# A nanobody against a streptococcal pyrroline-5-carboxylate reductase family protein

Target sequence: MKIGFIGLGNMGASLAKAVWQAKMGAQILLANRSQAKVDAFIANFGGQASSNEEIFAEADVIFLGVKPVQFSELLAQYQTVLEKR

Starting nanobody (VHH) sequence: DVQLVESGGGLVQPGGSLRLSCAASESFFRYYQMAWYRQGPGEQRELVAVISALGNTNYADSVKGRFTISRDNAKNMVYLLMSNLRPEDTAVYYCNRNDRDPWGQGTQVTVSS

A model of the two together, with the target as the first chain:
């Protein structure tokens, strides 16, 4: 099962940590504007660096750790990828 | 490439303890999450415990409170301290970095009175 996280601010990182703890063995895909936050999460817990496009194309569950105004923009930007799944 | 050598298995009575060791041959060991898996007779290999590169741990419910995973990055070693062992813990135990080839030969743990 692939679980994607877009945005690793305080909320996004906390949700990703909770998944790492609760779903041992889940494949965690991480995307964030700052690569440093992705690298830190991987070192502290696990998962793999990913992209918004890969997460929208392949993840079974997607957590959007971004502000609500950004939801519409992200969904519009990746609408075609989502429709082809 | 990575070679993994598990050791420390044996025959032990219920309630006993064992410490398993995993020697990794790769100098980049300290950058990987590492895990212990086990495979009982006729069963699929299952994830038992994980430890991140920085030492955060997690456990399968069936072993939580009884098993402790640890690592020594300077020596490229991962350990599994198993306490209060039960017959259902009987399995071949493997270490691995992400359920990926290559696998070591494993070490047999047998819990029987």
């Amino acid at each position: 099962m692939k679980i994607g996280f877009i945005g690793l601010g305080n909320m996004g990182a906390s949700l990703a940590k909770a998944v790492w703890q609760a779903k041992m063995g889940a494949q965690i895909l991480l995307a964030n504007r700052s690569q440093a936050k992705v690298d830190a999460f991987i070192a502290n817990f696990g998962g793999q660096a990913s992209s918004n496009e890969e997460i929208f194309a392949e993840a079974d569950v997607i957590f959007l750790g971004v502000k609500p105004v950004q939801f519409s923009e992200l969904l519009a930007q990746y609408q075609t990828v989502l429709e082809k799944r | 490439d990575v070679q993994l050598v598990e050791s420390g298995g044996g025959l032990v009575q219920p309630g006993g303890s064992l410490r398993l060791s995993c020697a990794a041959s790769e100098s980049f060991f300290r950058y990987y999450q590492m895990a212990w898996y086990r495979q009982g007779p006729g069963e699929q290999r299952e994830l038992v415990a994980v430890i991140s590169a920085l030492g955060n741990t997690n456990y399968a419910d069936s072993v939580k409170g009884r098993f402790t995973i640890s690592r020594d990055n300077a020596k490229n070693m991962v350990y599994l301290l198993m306490s209060n062992l039960r017959p259902e813990d009987t399995a071949v135990y493997y270490c691995n970095r992400n359920d990926r080839d290559p696998w070591g030969q494993g070490t047999q743990v047998t819990v029987s009175s």

The site comprises the target's helical residues Trp20, Gln21 and Ile42 through Phe45, its loop residues Met24, Gly25, Gly46 and Gly47, and Gln48 on a strand. The nanobody starts out facing it mainly with CDR2. Numbering is sequential along each chain, not by an antibody scheme.

All structures and binding changes here come from a computer model that scores predicted interfaces, not from measurement. Each trial mutates the best design so far and is compared with it. Residues belong to the binder unless marked as the target's.

## CDR2 and the target's helices

Trial 1. In CDR2, Ala53 rests against target Ala43. What does p.Ala53Tyr do?

Prediction: Computed binding goes up, and Tyr53 is carried forward. It keeps that contact and adds a backbone-to-backbone hydrogen bond with target Ala43, so the ring may help seat the loop. Gln33 also reaches target Gly46, while Asn58 stops packing against target Gln21.

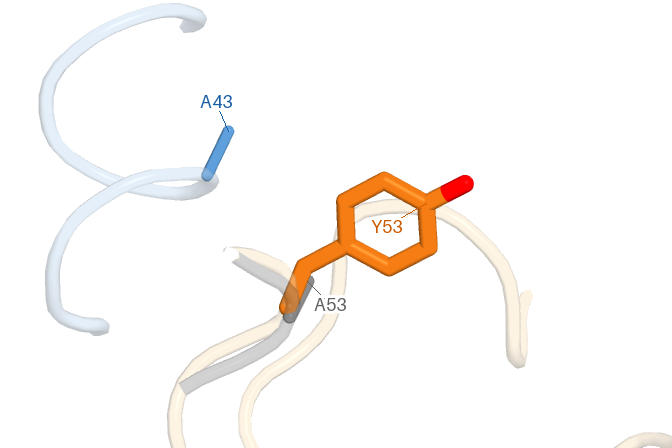
The p.Ala53Tyr mutation beside target Ala43, with the old side chain gray, the new one orange and the target blue, as in all close-ups. These views use one predicted model apiece and draw its polar contacts as dashes; only those that persist from model to model count as bonds in the text.

Trial 2. Tyr53 and Leu54 both touch target Ala43 and bond with it backbone to backbone; Leu54 also touches target Asn44. How does p.Tyr53Ala + p.Leu54Gln fare?

Prediction: It is far inferior by the score, with no reliable pose. Ala53 merely restores the starting residue, which casts suspicion on the flexible, polar Gln54.

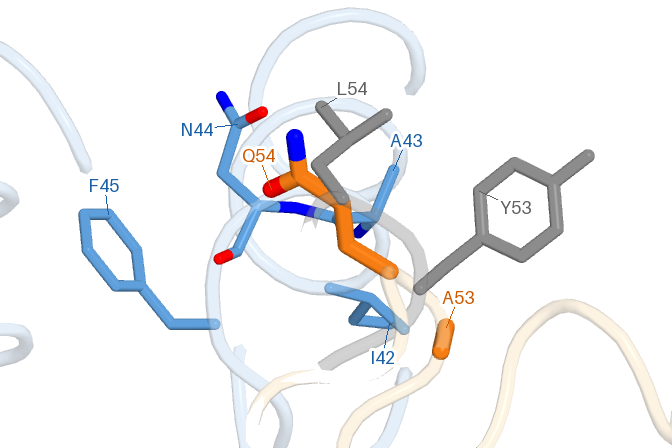
The p.Tyr53Ala + p.Leu54Gln pair near target Ala43 and Asn44.

Trial 3. CDR1's Tyr31 grazes target Ile42 and Ala43. Asn56 lies against target Trp20 and Phe45 and hydrogen-bonds to the target's Asn44 backbone. What follows from p.Tyr31Leu + p.Asn56His?

Prediction: Predicted affinity is much lower. Leu31 stays marginal, while His56 keeps the aromatic contacts but loses the hydrogen bond, a plausible cause.

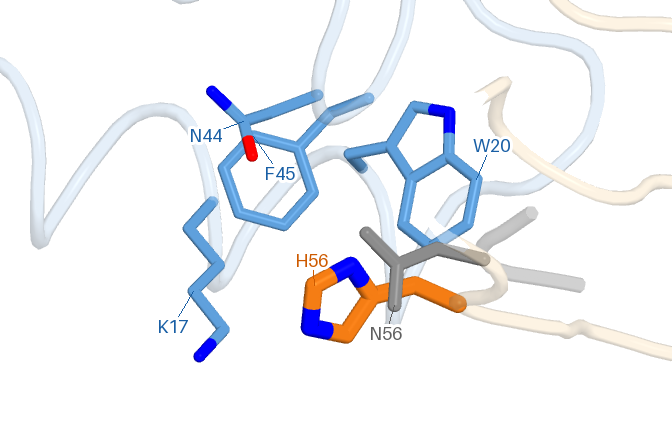
The p.Asn56His mutation near target Trp20, Asn44 and Phe45.

Trial 4. Leu54 covers target Ala43 and Asn44, while Tyr59 skims target Met24. What about p.Leu54Ala + p.Tyr59Glu?

Prediction: Computed binding is essentially unchanged, and the pair is not kept. Ala54 no longer packs against target Ala43 but retains the backbone bond and the target Asn44 contact. Glu59 remains peripheral. Leucine's bulk seems dispensable.

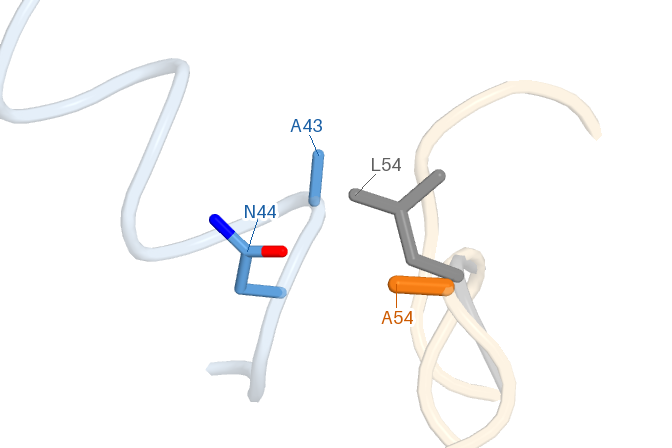
The p.Leu54Ala mutation beside target Ala43 and Asn44.

Trial 5. Asn56 bonds to the target's Asn44 backbone, and Tyr59 is at the edge of target Met24. What does p.Asn56Arg + p.Tyr59Ser bring?

Prediction: Computed binding goes down sharply, and the model cannot place the binder confidently. A long, charged arginine may not fit where asparagine did, though Ser59 could contribute.

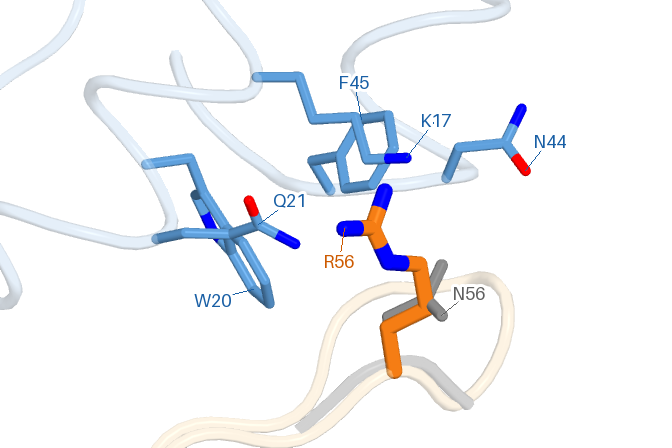
The p.Asn56Arg mutation, laid onto the earlier pose, near target Trp20, Asn44 and Phe45.

## CDR3 and the target's strand

Trial 6. Arg100 in CDR3 only brushes target Gln48. What happens with p.Arg100Tyr?

Prediction: Predicted affinity is far lower, and no dependable pose emerges. So faint a contact hardly explains this; arginine's charge or flexible reach may matter.

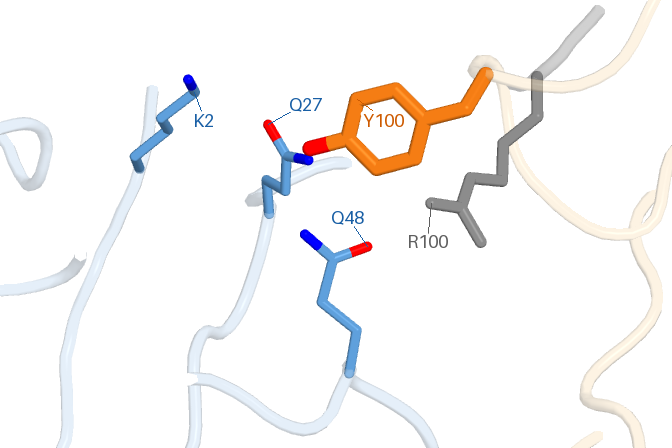
The p.Arg100Tyr mutation, laid onto the earlier pose, near target Lys2, Gln27 and Gln48.

## Around target Ala43 and Asn44

Trial 7. Tyr31 lightly touches target Ile42 and Ala43, and Leu54 bonds to the latter's backbone. How does p.Tyr31Phe + p.Leu54Pro compare?

Prediction: The pair is greatly inferior by the score. Pro54 shifts to target Phe45 and Gly46, Phe31 grazes target Gly47, and Ser52's hydrogen bond moves from target Asn44 to Phe45. Proline has no backbone NH to donate, which may explain the lost bond to target Ala43 and the slipped loop.

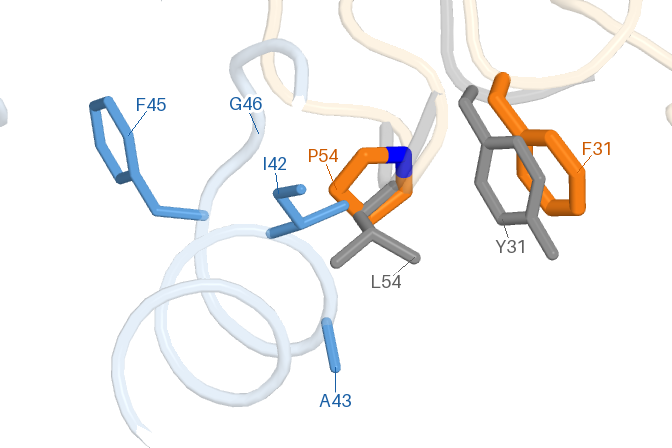
The p.Tyr31Phe + p.Leu54Pro pair near target Ala43, Phe45 and Gly46, with the old binder laid onto the new pose.

Trial 8. Asn56 meets target Trp20, Asn44 and Phe45, while neighboring Thr57 scarcely reaches target Trp20. What comes of p.Asn56Leu + p.Thr57Phe?

Prediction: Computed binding goes far down, leaving the pose uncertain. Leucine is near asparagine in size, but its side chain cannot hydrogen-bond, which may be the trouble.

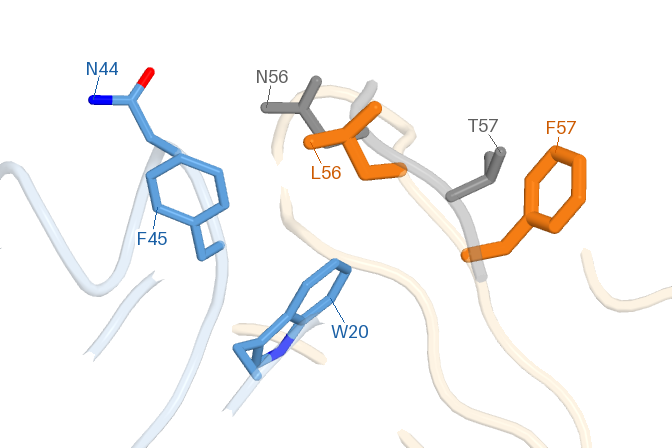
The p.Asn56Leu + p.Thr57Phe pair near target Trp20, Asn44 and Phe45.

Trial 9. Leu54 and Asn56 both contact target Asn44. What is the effect of p.Leu54Gln + p.Asn56Gln?

Prediction: Predicted affinity is much lower, without a trustworthy pose. Gln56 keeps the amide but extends it by a carbon, perhaps too far. Gln54 is also suspect.

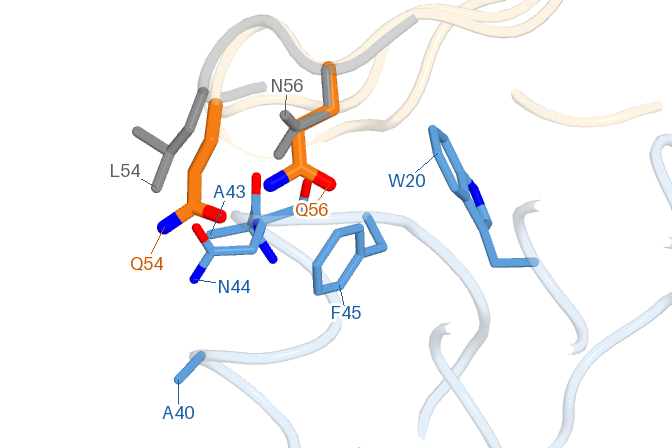
The p.Leu54Gln + p.Asn56Gln pair, laid onto the earlier pose, near target Trp20, Ala43 and Asn44.

Trial 10. Leu54 sits against target Ala43 and Asn44, and Thr57 just reaches target Trp20. Where does p.Leu54Thr + p.Thr57Phe land?

Prediction: Predicted affinity is higher, and both mutations are kept. Thr54 preserves leucine's contacts and adds hydrogen bonds to the target's Ala43 backbone and Asn44. Phe57 still makes little contact. A hydroxyl plausibly suits this polar spot, but the credit cannot be divided here.

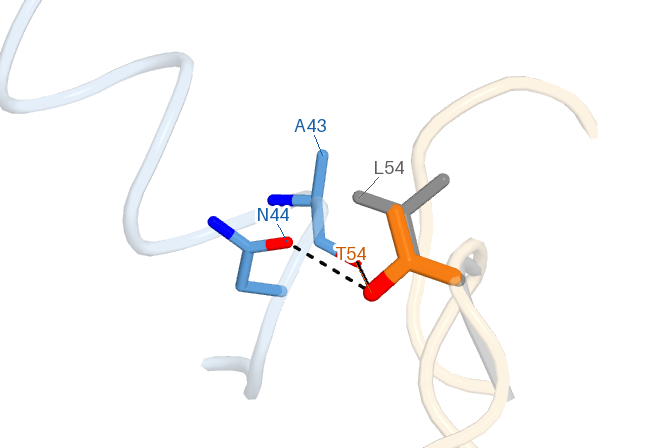
The p.Leu54Thr mutation beside target Ala43 and Asn44.

Trial 11. Val50 in CDR2 touches target Met24, and Thr54 hydrogen-bonds to target Ala43 and Asn44. What does p.Val50Met + p.Thr54Phe do?

Prediction: It is inferior by the score. Met50 also reaches target Trp20, while Phe54 keeps the packing and backbone bond but lacks threonine's side-chain bonds. That loss may outweigh the added contact.

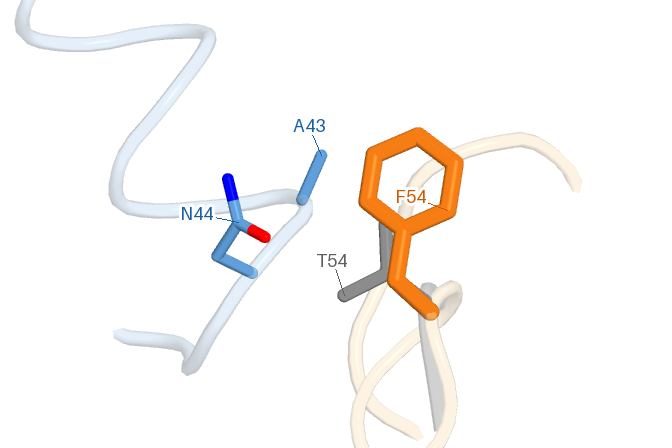
The p.Thr54Phe mutation beside target Ala43 and Asn44.

## The CDR1 and CDR3 rim

Trial 12. CDR1's Phe28 has no lasting target contact, and CDR3's Asn98 grazes target Gly47. How does p.Phe28Ile + p.Asn98Asp perform?

Prediction: Computed binding goes up, and both carry forward. Neither new residue gains a contact, but Tyr32 now packs against target Ile42. Either mutation might act indirectly by reshaping a loop.

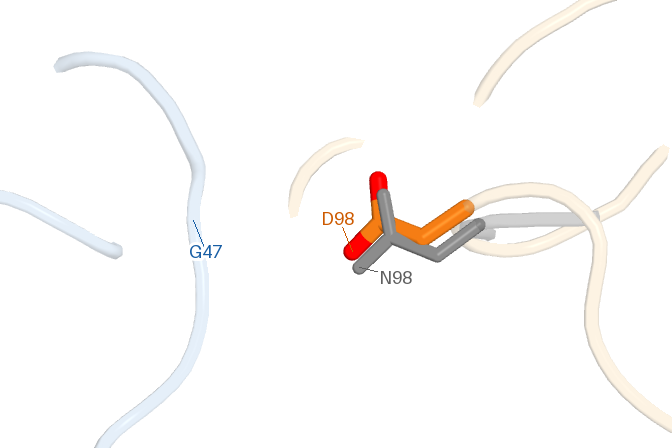
The p.Asn98Asp mutation near target Gly47.

## Along CDR2

Trial 13. Phe57 makes only glancing contact with target Trp20. What happens with p.Phe57Leu?

Prediction: Predicted affinity is far lower. Leu57 makes the same faint contact, so the contacts offer no explanation. The ring may support CDR2's shape.

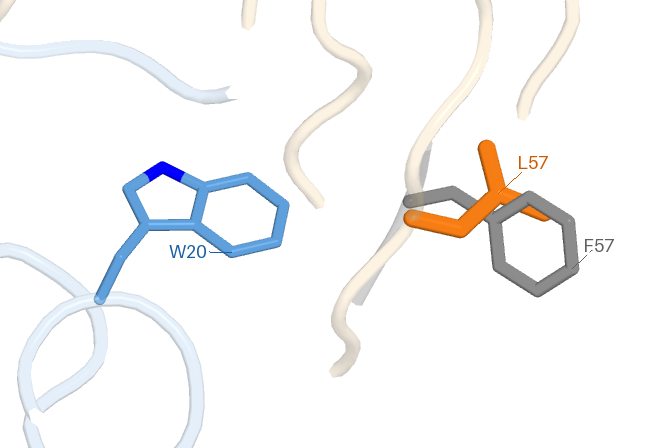
The p.Phe57Leu mutation near target Trp20.

Trial 14. Thr54 both packs against and hydrogen-bonds to target Ala43 and Asn44. What does p.Thr54Asn change?

Prediction: Computed binding goes down steeply. Asn54 retains the backbone-to-backbone bond and a bond to target Asn44, but loses the packing and the second bond to target Ala43. Polarity alone seems insufficient without threonine's compact shape.

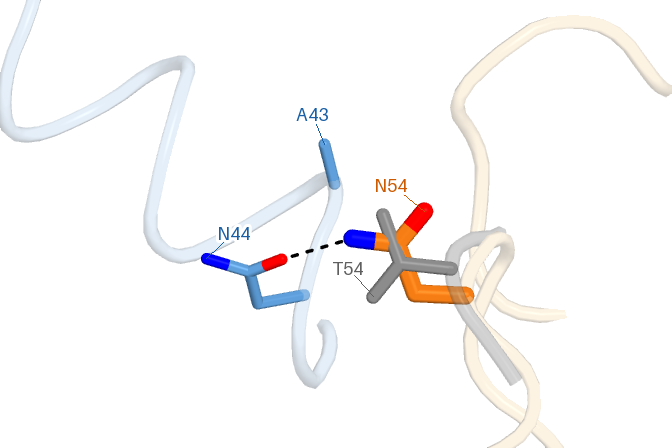
The p.Thr54Asn mutation beside target Ala43 and Asn44.

Trial 15. Ser52 bonds to the target's Asn44 backbone and nestles against that residue and target Phe45; Phe57 skims target Trp20. How does p.Ser52Asn + p.Phe57Tyr fare?

Prediction: By the score it is far inferior, and no pose is convincing. Asparagine may crowd serine's niche, although Tyr57's hydroxyl could also interfere.

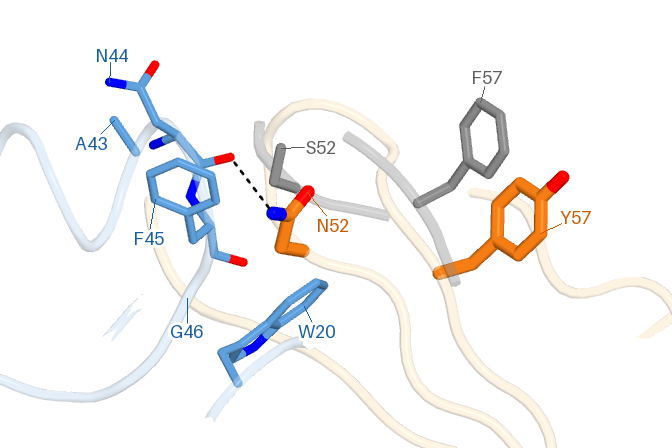
The p.Ser52Asn + p.Phe57Tyr pair near target Trp20, Asn44 and Phe45.

Trial 16. With Ser52 against target Asn44 and Phe45, and Phe57 near target Trp20, what does p.Ser52Gly + p.Phe57Arg give?

Prediction: Predicted affinity is much lower. Gly52 loses the hydrogen bond and most contact, and Arg57 stays marginal. Thr54 loses a bond to target Ala43, though Asn58 gains contacts with target Trp20. Either mutation could have loosened the loop.

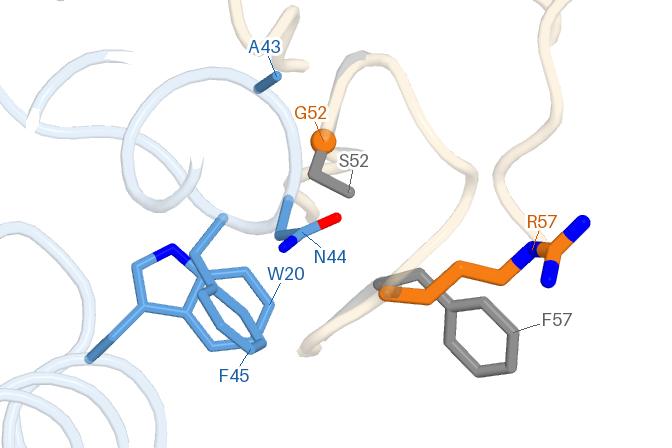
The p.Ser52Gly + p.Phe57Arg pair near target Trp20, Asn44 and Phe45.

Trial 17. Thr54 hydrogen-bonds to target Ala43 and Asn44, while Phe57 brushes target Trp20. What about p.Thr54Gln + p.Phe57Val?

Prediction: Computed binding goes far down. Gln54 keeps the packing and backbone bond but neither side-chain bond, perhaps because it is too long. Val57 remains peripheral, yet losing the ring may also cost.

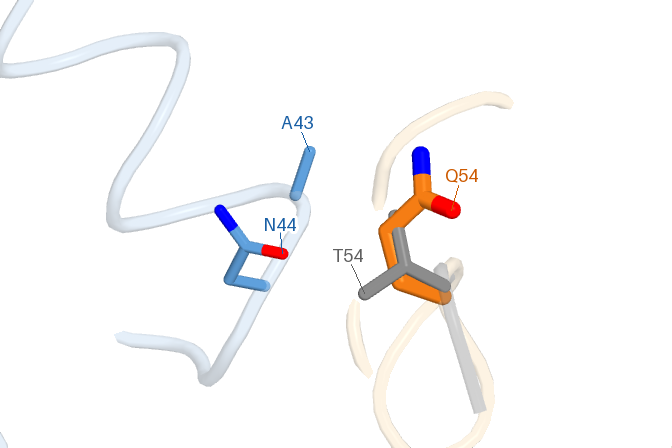
The p.Thr54Gln mutation beside target Ala43 and Asn44.

## What this target wants from a binder

The best design comes from trial 12 and carries p.Phe28Ile + p.Ala53Tyr + p.Leu54Thr + p.Thr57Phe + p.Asn98Asp. Its predicted affinity is far higher than the starting nanobody's, and its interface is confidently modelled.

Final sequence: DVQLVESGGGLVQPGGSLRLSCAASESIFRYYQMAWYRQGPGEQRELVAVISYTGNFNYADSVKGRFTISRDNAKNMVYLLMSNLRPEDTAVYYCNRDDRDPWGQGTQVTVSS

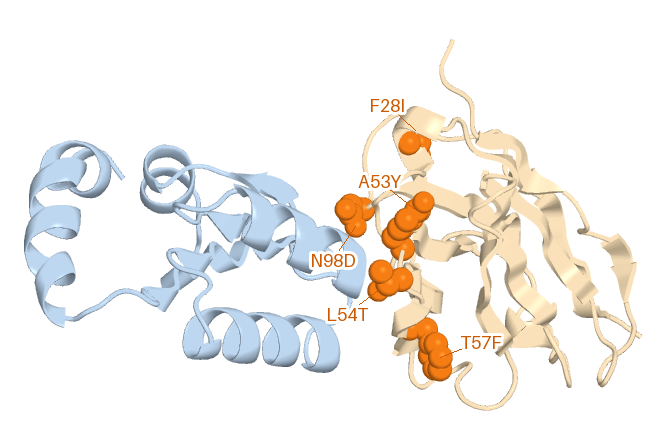
The final complex, with the target pale blue, the binder pale orange and the side chains that differ from the start as orange spheres.

The predictions favor a CDR2 that hydrogen-bonds to exposed target backbone. Tyr53 and Thr54 engage target Ala43, with threonine offering both a hydroxyl and compact packing. Short, polar Ser52 and Asn56 bond to the target's Asn44 backbone and lie against its Phe45. Phenylalanine is preferred at binder position 57 despite little direct contact.

Around this core, hydrophobic Leu47 in the framework and Val50 cover target Met24. Gln33 hydrogen-bonds to target Trp20, Asn58 to the target's Gln21 backbone, and Arg100 to target Gln48, while Tyr32 rests against target Ile42. Ile28 and Asp98 are supported only as a pair.

The predictions disfavor Asn54, Leu57 and Tyr100, each tested alone. They also argue against proline, glutamine or phenylalanine at binder position 54 and against replacing Ser52 or Asn56, though those changes always came with a second mutation.